Student: The target is a bacterial glutaredoxin: MKVLIYTKDNCIWCDRAKILLDSKKISYNEIDLSDDSERLKFYEKIGDNVKTVPQVFIDDKRIGGFQDLKVFLDE

The starting nanobody, numbered sequentially rather than by an antibody scheme, is: EVQLVESGGGVVQPGRSLRLSCAASGFPFFFYYMHWVRQAPGKGLEWIGNIGLLGRTKYNPSLKSLVTISRDDSTNTLYLQMNSLRAEDTAIYYCARQSDTTGGLDYWGKGTLVTVSS

Folding the sequences together gives this model.
Amino acid sequence: MKVLIYTKDNCIWCDRAKILLDSKKISYNEIDLSDDSERLKFYEKIGDNVKTVPQVFIDDKRIGGFQDLKVFLDE
Amino acid sequence: EVQLVESGGGVVQPGRSLRLSCAASGFPFFFYYMHWVRQAPGKGLEWIGNIGLLGRTKYNPSLKSLVTISRDDSTNTLYLQMNSLRAEDTAIYYCARQSDTTGGLDYWGKGTLVTVSS
Repeated sequence: MKVLIYTKDNCIWCDRAKILLDSKKISYNEIDLSDDSERLKFYEKIGDNVKTVPQVFIDDKRIGGFQDLKVFLDE
Repeated sequence: EVQLVESGGGVVQPGRSLRLSCAASGFPFFFYYMHWVRQAPGKGLEWIGNIGLLGRTKYNPSLKSLVTISRDDSTNTLYLQMNSLRAEDTAIYYCARQSDTTGGLDYWGKGTLVTVSS
């Protein structure tokens, strides 16, 4: 399972997502989008009206944010 | 039912150190960013800093060398360590919780008064 999470500083839901992954003993790579211009480029690239972090990818498929990750892991 | 209660304030001499506490209840403290804010007499609110779920801190650049924020999740307690206190550090010190919906500070304590005086 390949997990990639896009995050920023001062992001409660980013931290909660990382804690959730850690609690399930799932390794992940993190891309830090704390820089506003890089984060805006990310949103434009992703599309689909995505305007938030965290964004979680599992095996190169976008799962979504924290709630989507929680649902994915609890199924 | 969210409650934040600051303590540890009082009168201290310049140059001394002081540690303030904030006891949290009524919410899952571990899962929230927590902040310290102060208000000096006749002035507006001044943000001191915050601490996240993973223990990372951010500080007001003007105060960074003088303060340290920490948390003890086993006792649901937030701390503010202040060193080398000066008269201009006289203020009411508040702890506050960061909302997980708006990102603003949604619950505040009543504050604890620190007076730095000879």

All structures here, and all verdicts on whether a mutation helps, harms or preserves binding, are computed rather than measured. What does L53W do in the binder's CDR2?

Tutor: The modelled interface deteriorates sharply. In the starting design, our reference, L53 rests against the target's helical residues D15, R16 and I19. The mutant cannot be placed reliably, which suggests that tryptophan is too bulky to lie where leucine does.

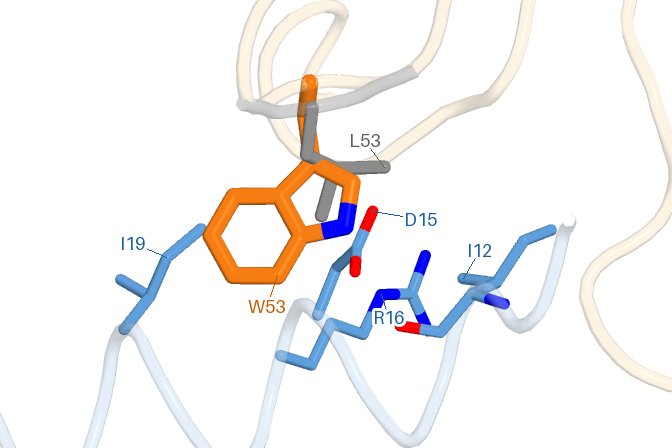
L53W overlaid on the reference pose, with the old side chain gray, the new one orange, and target residues I12, D15, R16 and I19 blue. Throughout, dashed lines are the polar contacts of just the one model drawn; the text follows the consensus of the predictions, so the two can differ.

Student: How does F31L/Y33I/T102S compare with the start?

Tutor: It is far inferior by the score. In CDR1, F31 lies against target R16 and makes a backbone hydrogen bond to it. Binder Y33 covers target N10, C11, I12 and D15, hydrogen bonding to D15 and the C11 backbone, while T102 in CDR3 has no lasting contact. The mutant has no dependable binding geometry, and the blame cannot be assigned to any single mutation.

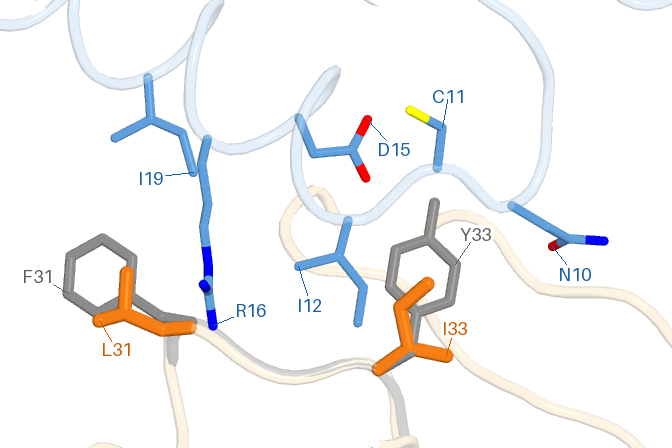
Y33I and F31L overlaid on the reference pose beside target N10, C11, I12, D15, R16 and I19.

Student: What about D100W in CDR3?

Tutor: That mutant is predicted to bind much more weakly. D100 nestles against target I12, W13 and R16, with a backbone hydrogen bond to W13 and a salt bridge to R16. The tryptophan's contacts are uncertain, but it cannot supply the negative charge, a likely reason for the loss.

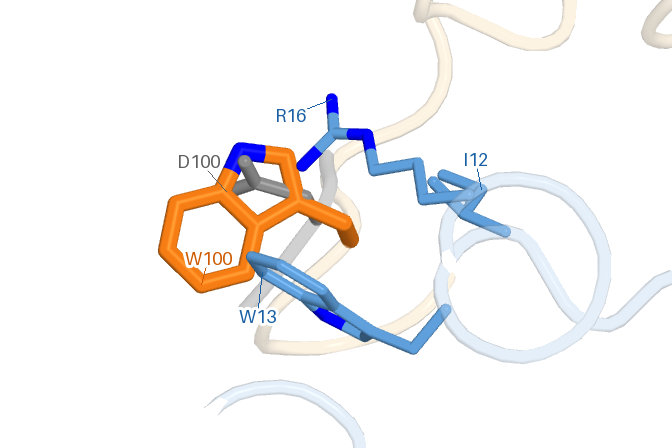
D100W overlaid on the reference pose near target I12, W13 and R16.

Student: And Y33T in the binder?

Tutor: The predicted effect is strongly negative, and no convincing complex emerges. Threonine keeps a hydroxyl, but is probably too short to span the target surface from N10 to D15 as tyrosine does.

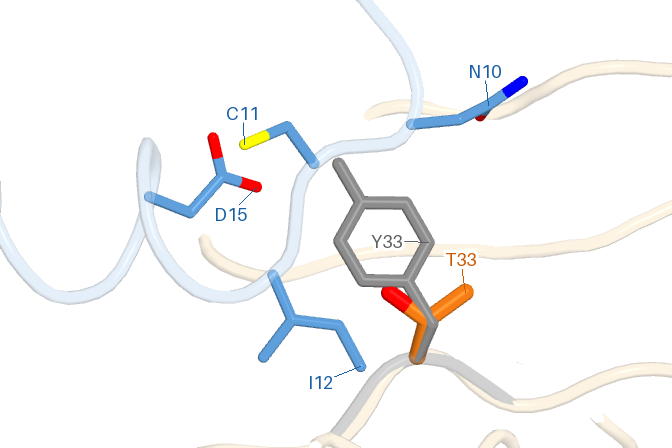
Y33T overlaid on the reference pose, with target N10, C11, I12 and D15.

Student: What happens with Y33V?

Tutor: The modelled interaction gets much weaker, again without a trustworthy placement. Valine is about the size of threonine but nonpolar, so their shared problem may be reach more than polarity.

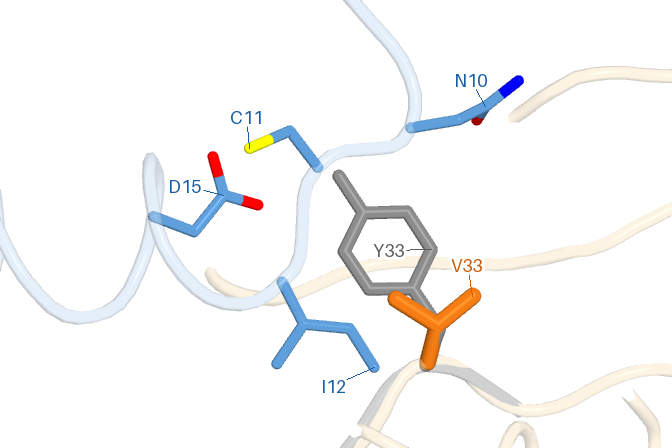
Y33V overlaid on the reference pose next to target N10, C11, I12 and D15.

Student: How does K58G fare in CDR2?

Tutor: Predicted binding is essentially unchanged, so the start remains the reference. K58 forms a salt bridge with D9 in a target loop, whereas glycine makes no persistent contact. The bridge seems to be worth little, as often happens when water competes for the charges.

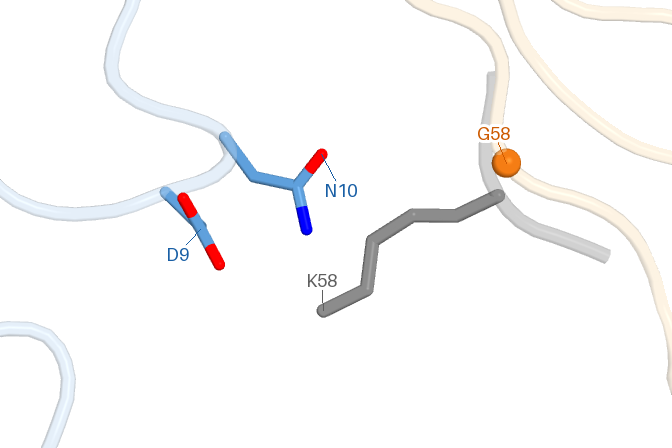
K58G with target D9 and N10.

Student: What does F31W do in CDR1?

Tutor: The modelled interface improves, and this mutant becomes the reference. Tryptophan keeps phenylalanine's contact with target R16 and the backbone hydrogen bond, and also reaches target I19. Its larger ring plausibly covers more nonpolar surface on the helix.

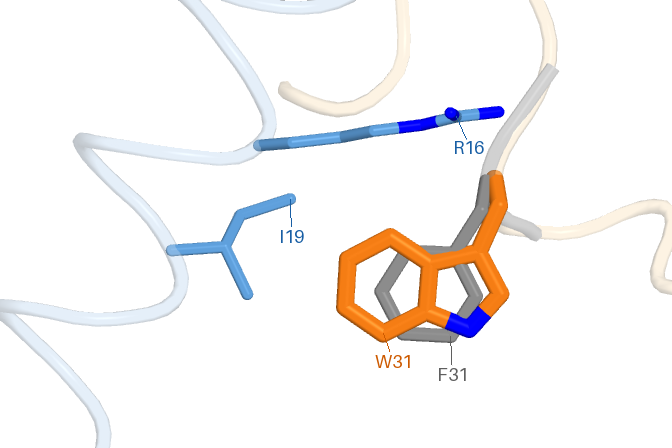
F31W beside target R16 and I19.

Student: With W31 carried forward, what comes of D100S in the binder?

Tutor: The mutant is far inferior by the score. Its placement is uncertain, and serine cannot replace aspartate's salt bridge to target R16. Since both a small and a large neutral residue do badly here, the charge probably matters.

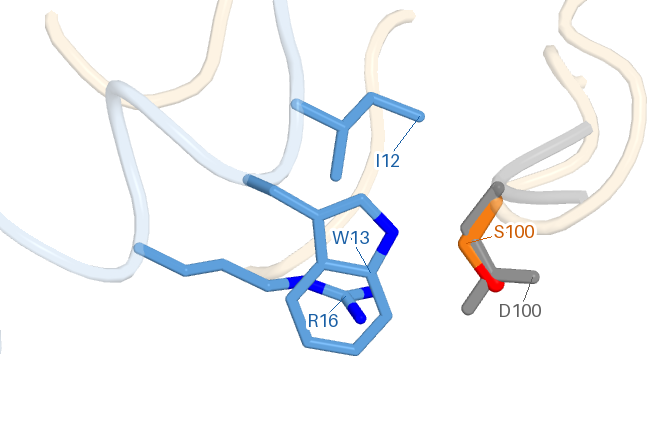
D100S with target I12, W13 and R16.

Student: And Y32N in CDR1?

Tutor: Binding is predicted to be much weaker. Y32 only grazes target R16, and the mutant gives no reliable arrangement, so direct contacts do not explain the loss. The ring may help shape the binder's own loop.

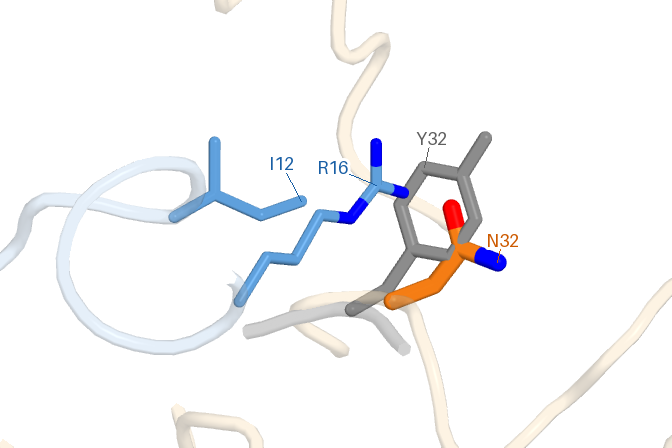
Y32N near target I12 and R16.

Student: What is the result of F30R/W31L/Y33I, all in CDR1?

Tutor: The modelled interaction gets stronger, and all three mutations enter the reference. F30 touches target I19, but R30 has no stable partner. L31 keeps the backbone hydrogen bond to target R16 while giving up tryptophan's packing against R16 and I19. I33 still covers target N10, C11 and I12, but loses the contact and hydrogen bond with D15. Binder L54 also loses touch with D15.

Student: How does that square with F31L/Y33I/T102S?

Tutor: The contacts, which only shrink, do not explain the gain. Both mutants carry L31 and I33, and they differ only at binder positions 30 and 102. Their opposite outcomes could reflect arginine at 30, keeping threonine at 102, or both. A mutation has to be judged together with its background.

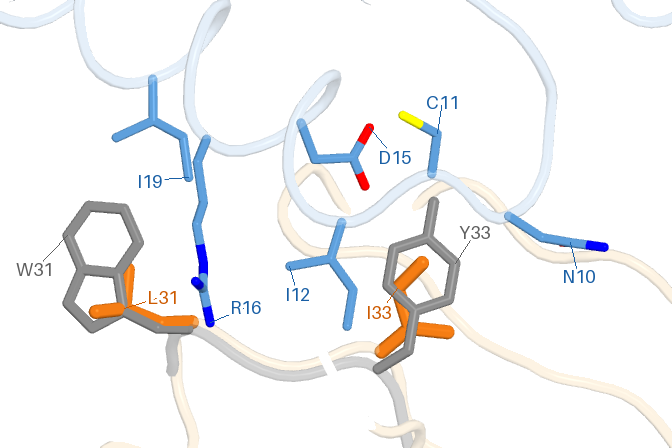
Y33I and W31L with target N10, C11, I12, D15, R16 and I19.

Student: How does this reference respond to L54H in CDR2?

Tutor: Its modelled interface deteriorates greatly. L54 leans on target K18 and I19, while the mutant has no well-defined position on the target. A polar ring is probably a poor match for isoleucine and the hydrocarbon stem of lysine.

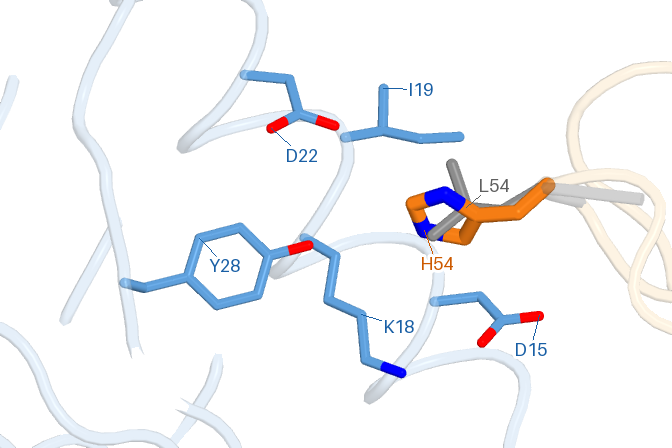
L54H overlaid on the reference pose near target D15, K18, I19, D22 and Y28.

Student: What about I33M in the binder?

Tutor: The predicted effect is large and negative. Methionine touches the same target residues as isoleucine, N10, C11 and I12, so the contacts alone give no reason. Perhaps the flexible, unbranched chain fits less snugly or costs more to hold still.

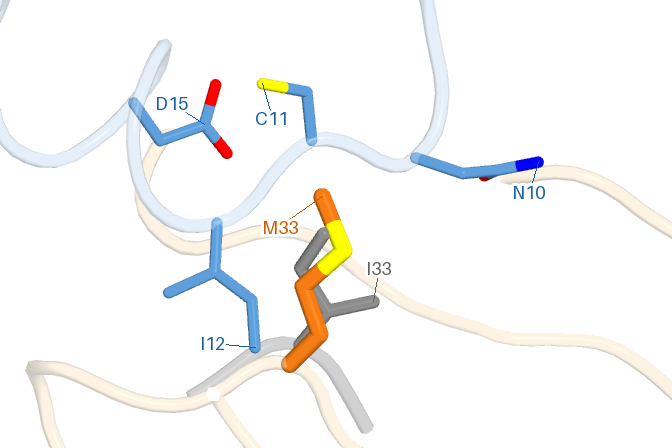
I33M beside target N10, C11, I12 and D15.

Student: And K58N in CDR2?

Tutor: This mutant is predicted to bind more tightly, and it becomes the reference. Lysine's packing and salt bridge with target D9 give way to a hydrogen bond from asparagine to target N10. Glycine here was neutral in an earlier background, so the gain may come from the new bond more than from removing lysine.

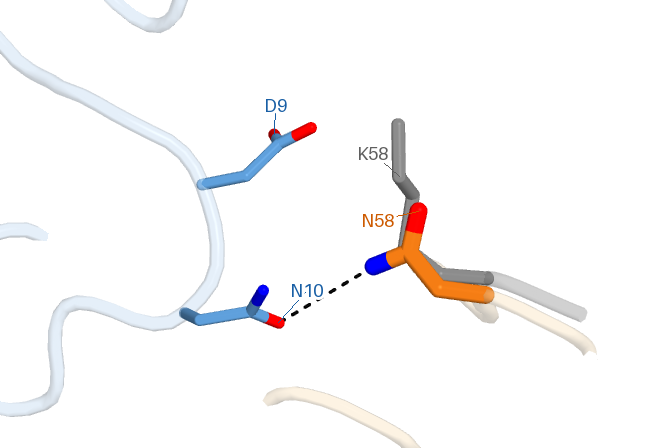
K58N with target D9 and N10.

Student: What does N50T do in the same loop?

Tutor: The modelled interaction becomes far weaker. Binder N50 also hydrogen bonds to target N10, which threonine hardly reaches. The shorter, branched side chain presumably cannot put its hydroxyl where the amide sits.

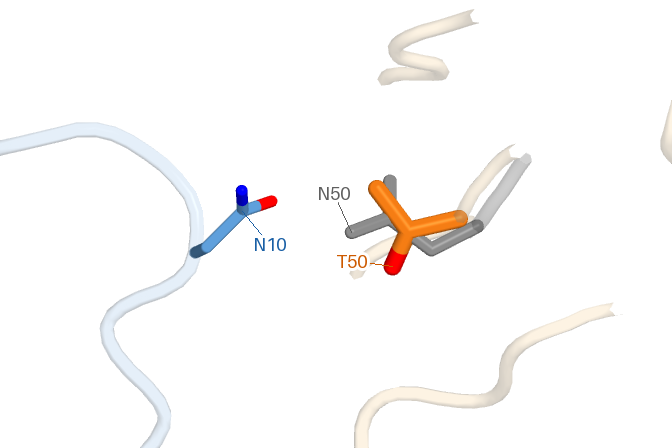
N50T next to target N10.

Student: How does L31Y in CDR1 compare?

Tutor: It is about level by the score, so the reference keeps L31. Tyrosine preserves the backbone hydrogen bond to target R16 and adds side-chain contact with R16 and I19. These resemble tryptophan's contacts, yet in this background they bring no clear predicted benefit.

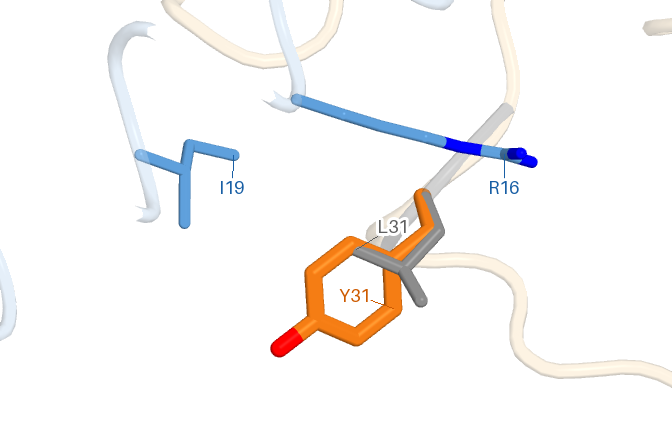
L31Y beside target R16 and I19.

Student: And L54Y in CDR2?

Tutor: It is predicted to bind far more weakly. Leucine's contact with target K18 and I19 is replaced by no arrangement that can be trusted. Taken with histidine, this suggests that the spot suits a compact aliphatic side chain better than a ring bearing polar atoms.

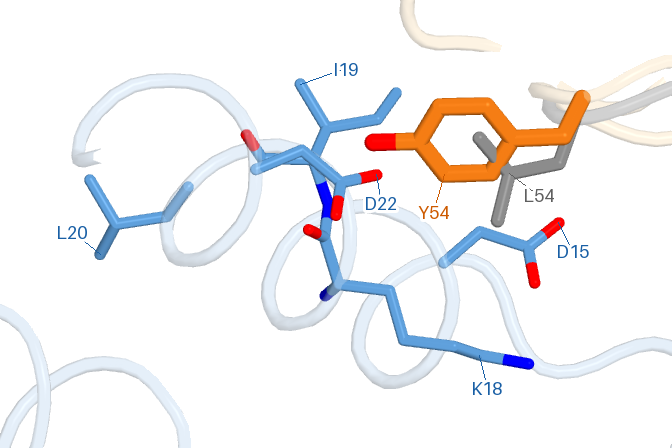
L54Y overlaid on the reference pose near target D15, K18, I19, L20 and D22.

Student: Which design is best overall?

Tutor: The one carrying F30R/F31L/Y33I/K58N relative to the start. It is far superior to the start by the score, and its interface is predicted with confidence.

Its sequence is: EVQLVESGGGVVQPGRSLRLSCAASGFPFRLYIMHWVRQAPGKGLEWIGNIGLLGRTNYNPSLKSLVTISRDDSTNTLYLQMNSLRAEDTAIYYCARQSDTTGGLDYWGKGTLVTVSS

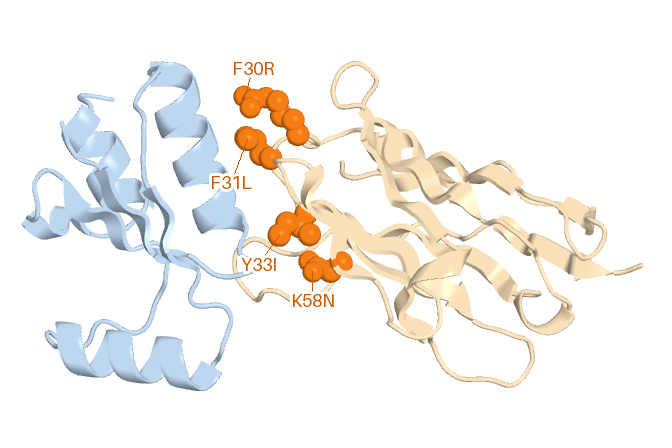
The whole final complex, with the target pale blue, the binder pale orange, and side chains that differ from the start as orange spheres.

Student: So what does this target want from a binder?

Tutor: Against the target helix, the predictions favor leucines at binder positions 53 and 54, together covering D15, R16, K18 and I19. They favor aspartate at 100, paired with target R16 and lying against I12 and W13. At the target loop, they favor asparagines at 50 and 58, both hydrogen bonded to N10. Binder Q98 also bonds to the N10 backbone, and binder R56 forms salt bridges with target D9 and D32, though no mutant tests either position.

In CDR1, the favored combination is R30, L31 and I33, with the isoleucine over target N10, C11 and I12. Position 31 accepts leucine or an aromatic residue while keeping its backbone hydrogen bond to target R16.

The predictions argue against tryptophan at 53, histidine or tyrosine at 54, losing the charge at 100, threonine at 50 and asparagine at 32. At 33 they disfavor threonine, valine and methionine, and even isoleucine does well in only one of the two combinations that introduce it. Overall they favor side chains that fit in shape and chemistry, and extra contacts alone are no assurance of tighter predicted binding.